# A helical minibinder against the LeuA allosteric domain

The starting design was a 94-residue helical minibinder, modelled against the allosteric (dimerisation) domain of a LeuA-type 2-isopropylmalate synthase. All structures and binding effects described here were computed, not measured.

Starting design: SDEIADILLSILEKFEKGEISVKEAAKELLKIKRVVAKYSYDSEEKKRARKAAKEIVEKGKPEKIEELAEILIEMAKSYPRVKERMLEEIRAIR

Target: MWHDLKLDKVSGIDKLVAEFTIWMIGVLPYAKMKVKVSETQDGLYTGKTDIAIKRKFDGYPEWAGGIGNTIEDALEKTIKNFNEMLQEDGIEKLTPEDIEYSEWSDF

Predicted starting complex, target first:
């Protein structure tokens, strides 16, 4: 069972267990975004968006994320976190200049 | 020793001694928040960090400097596997 694998020079293992396309037509500049959900060795699920919103109060990008006990819980929290940032900034529609994509090395 | 915590506590100490202003302390903390929050998966800690940051930036609340520093220390400790990468990025922006 991979949750118990301990290998030399390996600091930890996370399993990519789901990748979702999230359609937000009229809100996202390219209509959709990705949410990847991974499982940790402790059995928790982590979600993260591929795009960040550049926040109005400081201009810095912030990626949405969520932790849950199921894939669906992590997904829901991640999307809610994304929507909370939109609501906090009063954004109805994001432009390409308002977002930043994850680095390739964060894959 | 936790070098990221040492950096954050140094900023807080300088602020408490009056060596840097609220604006200067906020600037340094926001740079570090950008790095630490990037590695966080926890929506609740991310929300706490940005609410404290927003209150500093928009309302100039000096008590939120200590609160934000403490949140960032806790967040950085939650992700020990990426601590060296976080530290490298924090040093690069300073």
């Amino acid at each position: 069972m991979w949750h118990d694998l301990k290998l030399d020079k390996v600091s930890g293992i996370d399993k990519l267990v789901a990748e979702f396309t999230i359609w937000m037509i009229g809100v996202l500049p390219y209509a959709k975004m990705k949410v990847k959900v991974s499982e940790t060795q402790d059995g928790l699920y982590t979600g993260k968006t591929d795009i960040a919103i550049k926040r109005k109060f400081d201009g810095y990008p912030e990626w949405a994320g969520g932790i849950g006990n199921t894939i669906e819980d992590a997904l829901e929290k991640t999307i809610k976190n994304f929507n909370e940032m939109l609501q906090e900034d009063g954004i109805e529609k994001l432009t390409p200049e308002d977002i930043e994509y994850s680095e390739w090395s964060d894959f | 020793s936790d070098e990221i915590a040492d950096i954050l506590l140094s900023i807080l100490e300088k602020f408490e001694k009056g060596e840097i202003s609220v604006k200067e302390a906020a600037k340094e903390l926001l740079k570090i928040k950008r790095v630490v929050a990037k590695y966080s998966y926890d929506s609740e800690e991310k929300k706490r960090a940005r609410k404290a940051a927003k209150e500093i930036v928009e309302k100039g609340k000096p008590e939120k400097i200590e609160e934000l520093a403490e949140i960032l220390i806790e967040m950085a400790k939650s992700y020990p596997r990426v601590k060296e990468r976080m530290l490298e990025e924090i040093r690069a922006i300073r």

Binder helix 2 lay along target Asp58, Tyr60, Glu62 and Trp63, and the following loop met the target strands around Lys48 and Gly66. Helix 3 flanked target Phe57 and faced the target helix carrying Glu84 and Glu88. Farther along the binder, Arg81 and Arg85 reached target Asp14 and Asp106, respectively.

Each mutant was built on, and compared with, the best design so far, called the template. Edits always refer to binder positions, and target residues are labelled as such.

## The Arg81 loop and helix 2

The binder bearing Tyr39Gln + Lys46Tyr + Arg81His was predicted to bind less well than the template. Position 39 made no lasting contact in either form. In helix 3, position 46 exchanged a hydrogen bond to the target Trp63 backbone for one to target Glu62. The shorter, mostly neutral His81 lost the salt bridge to target Asp14 and only grazed target Ser11 and Gly12. The binder also shifted, and Ser43 left target Asn81, so no single edit could be blamed.

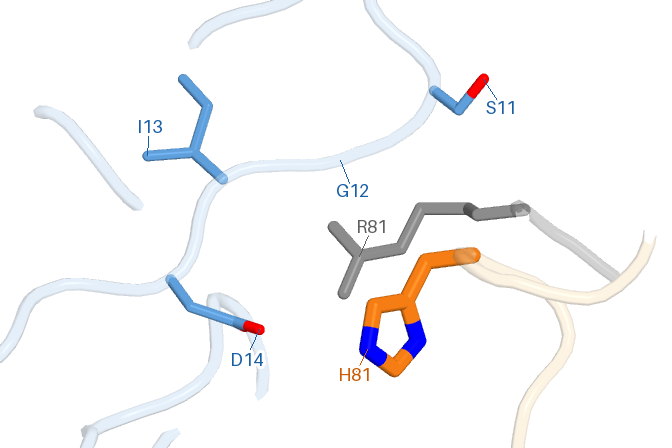
Arg81His beside target Ser11, Gly12, Ile13 and Asp14, with the old side chain gray, the new one orange and target residues blue. These views use one predicted model apiece and draw its polar contacts as dashes; the text follows the consensus of the predictions, so the two can differ.

Per the model, Leu30Gly impaired recognition of the target. Leu30, in helix 2, had rested against target Asp58 and Tyr60, whereas glycine hardly reached the tyrosine. Binder Lys33 switched its salt bridge from target Glu62 to Asp58, and binder Arg34 gained one to target Glu100. These pairings evidently did not make up for the missing nonpolar side chain, and glycine may also have loosened the helix.

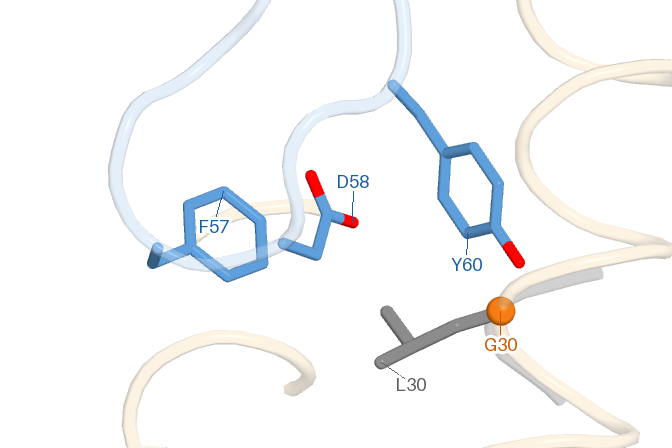
Leu30Gly with target Phe57, Asp58 and Tyr60.

In the presence of Arg81Asn, computed binding was diminished. The asparagine kept contact with target Gly12 but lost target Ser11 and the salt bridge to target Asp14. As a lone edit, it suggested that this loop position benefited from a long, positively charged side chain.

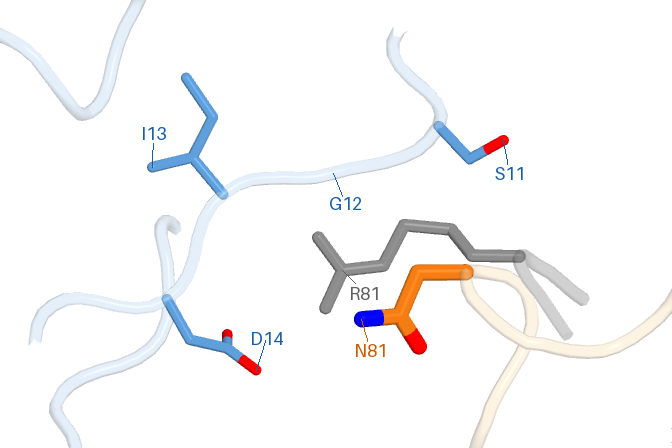
Arg81Asn near target Ser11, Gly12, Ile13 and Asp14.

With Lys33Tyr + Arg34Met + Ala53Leu, the binder was expected to hold the target more weakly. Tyr33 only brushed target Glu62, with which the lysine had formed a salt bridge. Met34 still lay against target Tyr60, and Leu53 in helix 3 against target Phe57, but the binder as a whole moved. The lost charge pair was one plausible cause, and the added bulk another.

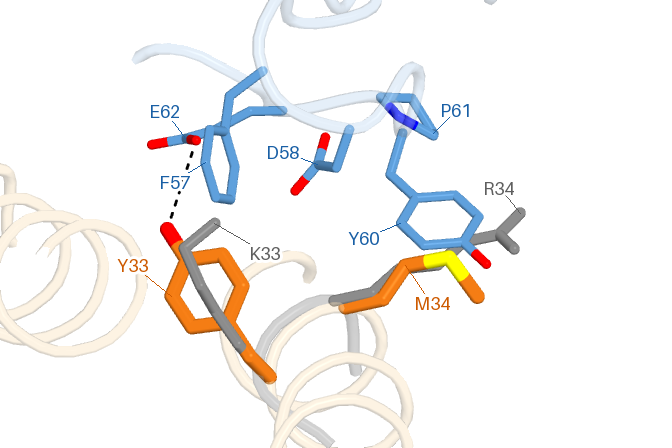
Arg34Met and Lys33Tyr alongside target Phe57, Asp58, Tyr60, Pro61 and Glu62.

## The strand-facing loop and its flanking helices

Lys38Met + Asp42Gly + Arg85Trp reduced recognition in the model. Met38, late in helix 2, preserved both the backbone hydrogen bond to target Lys48 and the contact with target Trp63. Gly42 largely withdrew from target Ile67, and Trp85 in helix 5 gave up the salt bridge to target Asp106.

The loop's other contacts changed too. Binder Tyr41 lost target Ile67 and its backbone bond to target Gly66, engaging target Asp14 and Thr40 instead, while binder Ser43 left target Asn81. A new hydrogen bond from binder Glu84 to target Ser11 did not compensate. Glycine's flexibility may have unsettled the loop.

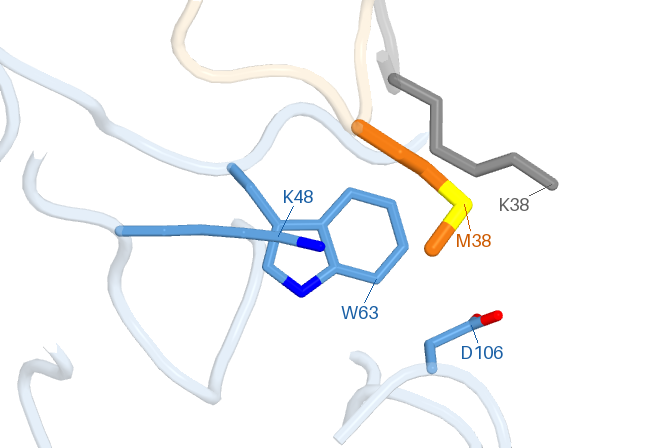
Lys38Met with target Lys48, Trp63 and Asp106.

In the presence of Lys47Arg + Ala53Asp, both in helix 3, predicted binding was about unchanged, and the template was retained. Arg47 kept the salt bridge to target Glu84 and also leaned against it. Asp53 stayed beside target Phe57 and paired with target Arg55. Binder Arg34 gained a salt bridge to target Asp58, while binder Lys54 lost target Phe57. The new charge pairs brought no net benefit, perhaps because exposed charges are already well served by water.

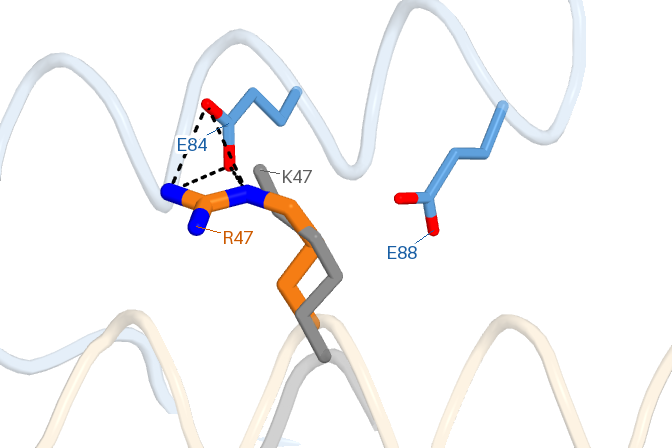
Lys47Arg next to target Glu84 and Glu88.

The binder bearing Tyr41Lys + Ala53Leu was predicted to bind far worse, and could not be placed reliably on the target. In the template, the Tyr41 ring lay across target Thr46, Lys48 and Ile67 while its backbone bonded to target Gly66. Lysine removed that flat surface and would have brought a positive charge near target Lys48. Leu53 had appeared earlier in a mutant that still docked, which cast more suspicion on Lys41.

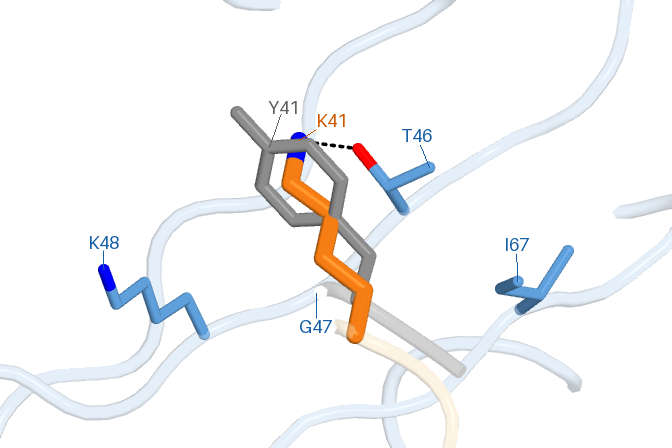
Tyr41Lys with target Thr46, Gly47, Lys48 and Ile67.

## Helix 2 and the surface around target Phe57 and Tyr60

Per the model, Leu30Asp severely impaired recognition, leaving no dependable bound structure. Aspartate would have put a negative charge beside target Asp58 and removed the nonpolar contact with target Tyr60.

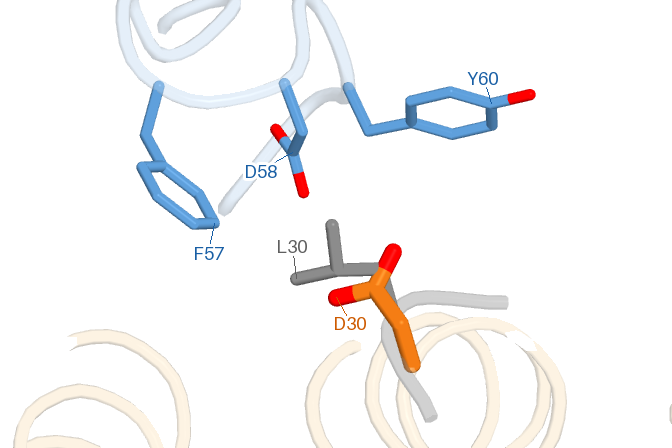
Leu30Asp beside target Phe57, Asp58 and Tyr60.

With Leu30Arg, computed binding was also greatly diminished, and the binder's placement was again uncertain. Arginine could in principle have paired with target Asp58, so charge repulsion was not a sufficient account of this position. Since both charges fared worse than glycine, the site probably needed a nonpolar group and penalized shielding a charge from water.

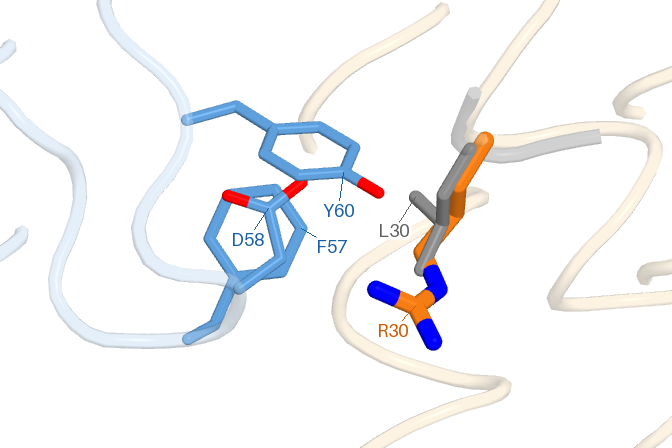
Leu30Arg beside target Phe57, Asp58 and Tyr60.

The binder carrying Lys38Tyr + Ala53Trp was expected to bind more weakly than the template. Tyr38 kept the lysine's interactions with target Lys48 and Trp63 and added a hydrogen bond to target Asp106. Binder Arg34 also gained bonds to target Asp58. However, with Trp53 against target Phe57, binder Val57 lost that ring, and binder Lys33 lost target Glu62. The large indole may have crowded out its neighbors.

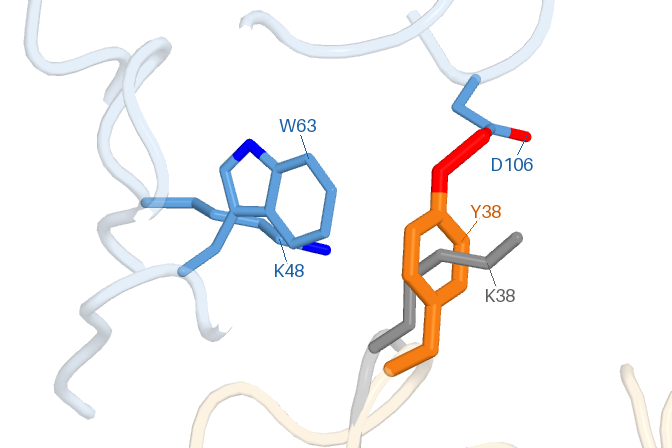
Lys38Tyr with target Lys48, Trp63 and Asp106.

According to the model, Leu30Val + Lys54Glu + Val57Ala weakened recognition. Glu54 and Ala57 in helix 3 both still met target Phe57, but the shorter Val30 lost target Tyr60 and scarcely reached target Asp58. Binder Lys33 and Arg50 both lost their salt bridges to target Glu62. The result fitted a need for leucine's length at position 30, although the other edits may have contributed.

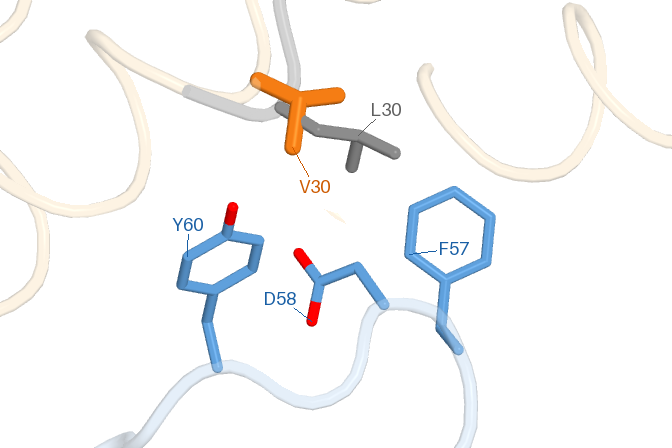
Leu30Val near target Phe57, Asp58 and Tyr60.

## The central interface around target Glu62

In the presence of Lys33Pro + Asp42Asn, predicted binding fell steeply and no credible complex emerged. Lys33 had paired with target Glu62, and Asp42 had touched target Ile67. Proline was the likelier cause, because it removed the charge and, lacking an amide hydrogen, would have disrupted helix 2.

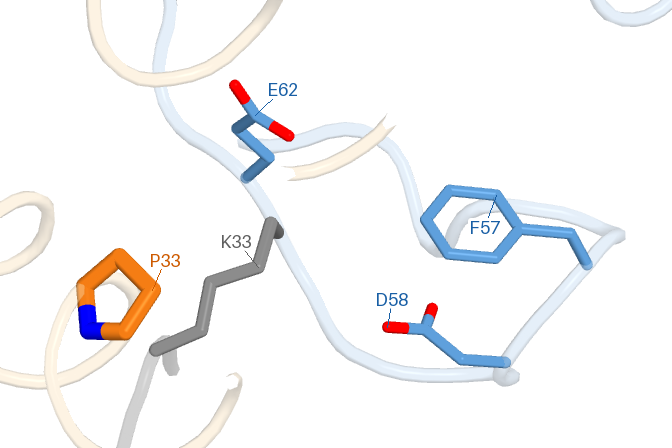
Lys33Pro, laid onto the template's pose, with target Phe57, Asp58 and Glu62.

The binder bearing Tyr41Leu + Lys46Pro was predicted to bind much more poorly, with no trustworthy docking. Leucine lacked the ring that had spanned the target strands. Proline could not donate the lysine's hydrogen bond to the target Trp63 backbone, and may have distorted the early part of helix 3. Either change could have been responsible.

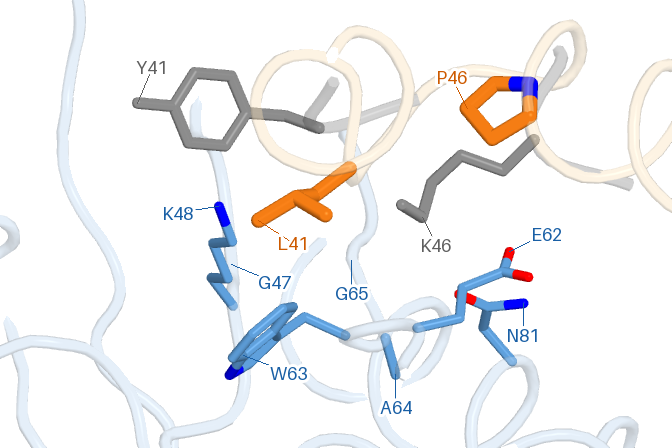
Tyr41Leu and Lys46Pro, laid onto the template's pose, with target Gly47, Lys48, Glu62, Trp63, Ala64, Gly65 and Asn81.

Per the model, Lys33Met + Ser40Ala + Glu58Asn impaired recognition. Met33 lost the salt bridge to target Glu62 and only grazed target Phe57, which binder Leu30 now contacted. Loop position 40 had no lasting contact before or after, and position 58 in helix 3 lost just a marginal one with target Phe57. The missing charge at 33 was therefore the most apparent explanation.

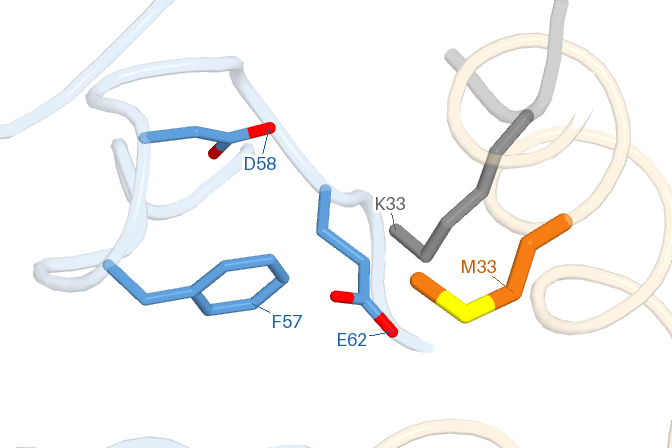
Lys33Met with target Phe57, Asp58 and Glu62.

With Ala37Ser, computed binding was enhanced, and this mutant became the template. Ala37 in helix 2 had made no persistent contact, whereas serine just reached target Glu62. Binder Arg50 also settled against target Glu88. A small hydroxyl may have suited this charged neighborhood, but the contacts did not fully explain the gain.

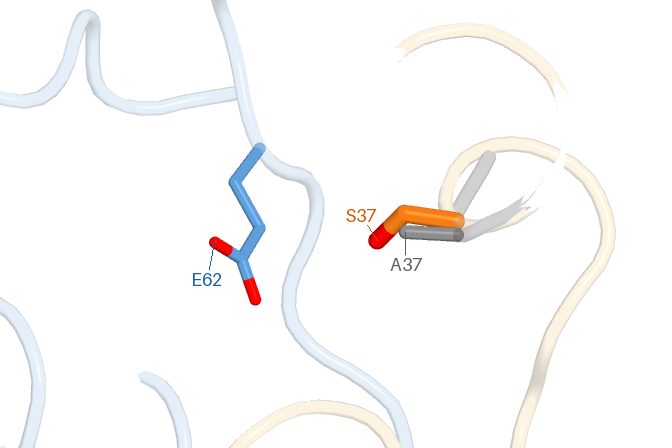
Ala37Ser beside target Glu62.

The binder bearing Tyr39Leu + Arg50Lys was expected to bind far worse than the new template, and its position on the target was unresolved. Tyr39 had no stable target contact. Arg50 in helix 3, although close to the like-charged target Arg55, had bridged target Glu62, Glu84 and Glu88 and lain against target Met85. Lysine's compact amine probably could not span these carboxylates as the broad guanidinium had, though an effect of Leu39 on the fold was not excluded.

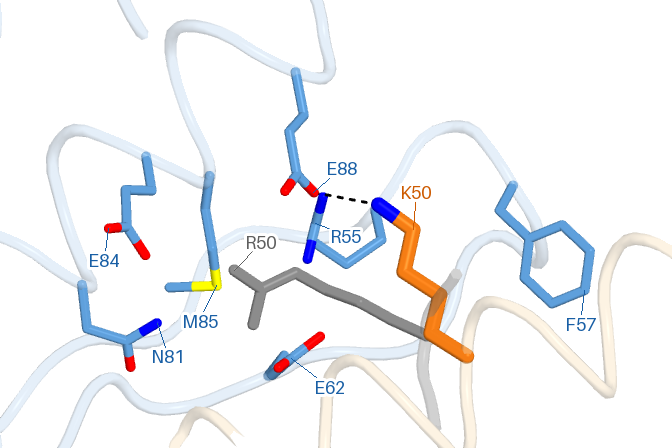
Arg50Lys among target Arg55, Phe57, Glu62, Asn81, Glu84, Met85 and Glu88.

## Position 41 and the adjoining helices

Arg34Ala + Tyr41His + Ser43Ala improved recognition in the model, and all three edits were carried forward. Ala34 still touched target Tyr60, and Ala43, at the start of helix 3, still touched target Asn81. His41 kept target Thr46 and the backbone bond to target Gly66, while trading target Ile67 for Lys48. Such similar contacts left the gain unexplained. Alanine may have stabilized the helices, and histidine at least preserved a flat ring.

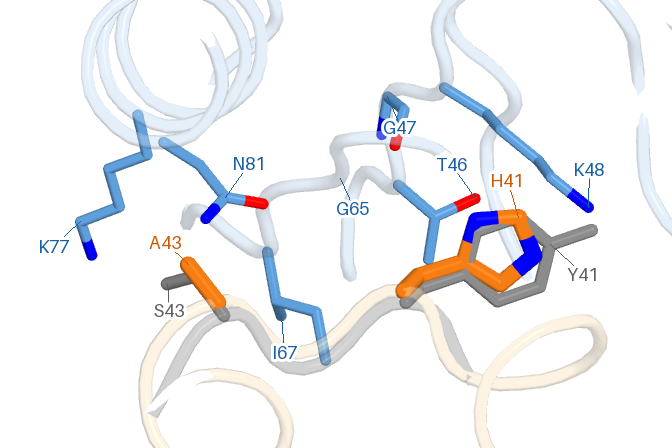
Tyr41His and Ser43Ala with target Thr46, Gly47, Lys48, Gly65, Ile67, Lys77 and Asn81.

In the presence of Lys33Arg + His41Tyr, predicted binding was enhanced, and the mutant became the template. Arg33 formed salt bridges to both target Asp58 and Glu62, where lysine had reached only the latter. The restored Tyr41 regained target Ile67 while keeping the histidine's contacts, and binder Lys46 now also met target Ala64. Both the wider charged group and the larger ring could have helped.

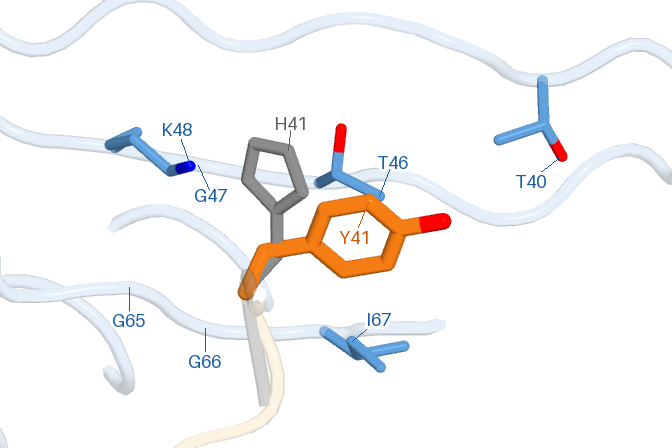
His41Tyr with target Thr40, Thr46, Gly47, Lys48, Gly65, Gly66 and Ile67.

The binder bearing Ala53Gly was predicted to bind about as well as the template, which was kept. Glycine only skimmed target Phe57, binder Leu30 lost target Asp58, and binder Lys46 lost target Ala64. The alanine methyl and these contacts apparently contributed little.

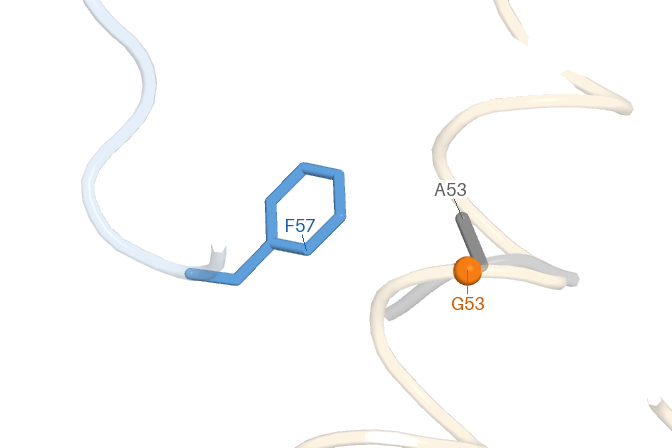
Ala53Gly next to target Phe57.

## The complete interface

The best design combined Lys33Arg + Arg34Ala + Ala37Ser + Ser43Ala. It was predicted to bind far better than the starting design, with a confidently modelled interface.

Final design: SDEIADILLSILEKFEKGEISVKEAAKELLKIRAVVSKYSYDAEEKKRARKAAKEIVEKGKPEKIEELAEILIEMAKSYPRVKERMLEEIRAIR

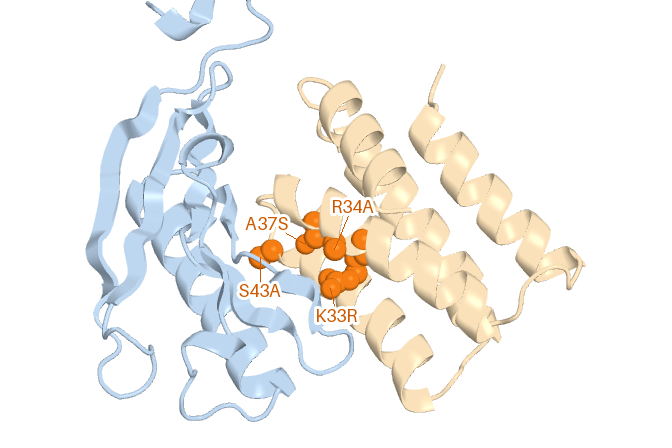
The final complex, with the target pale blue, the binder pale orange and side chains that differ from the start as orange spheres.

The predictions favored two well-fitting packing residues in the binder. One was leucine at 30, against target Tyr60, where smaller or charged replacements fared worse. The other was a ring at 41, on the target strands, with its backbone bonded to target Gly66. Tyrosine gave the broadest coverage there, and histidine was tolerated.

They also favored long, positively charged side chains facing the target's acids: arginine at 33 for target Asp58 and Glu62, at 50 for target Glu62, Glu84 and Glu88, and at 81 for target Asp14. Either lysine or arginine served at 47, opposite target Glu84. Binder Lys38 and Lys46 supplied hydrogen bonds to target Lys48 and Trp63.

Small residues suited the positions in between, with serine at 37, alanine at 34 and 43, and alanine or glycine at 53. The predictions argued most directly against charge or glycine at 30 and the loss of arginine at 81. Evidence from combined edits also disfavored proline in the interface helices, neutral residues at 33, nonaromatic residues at 41, lysine at 50 and bulky residues at 53.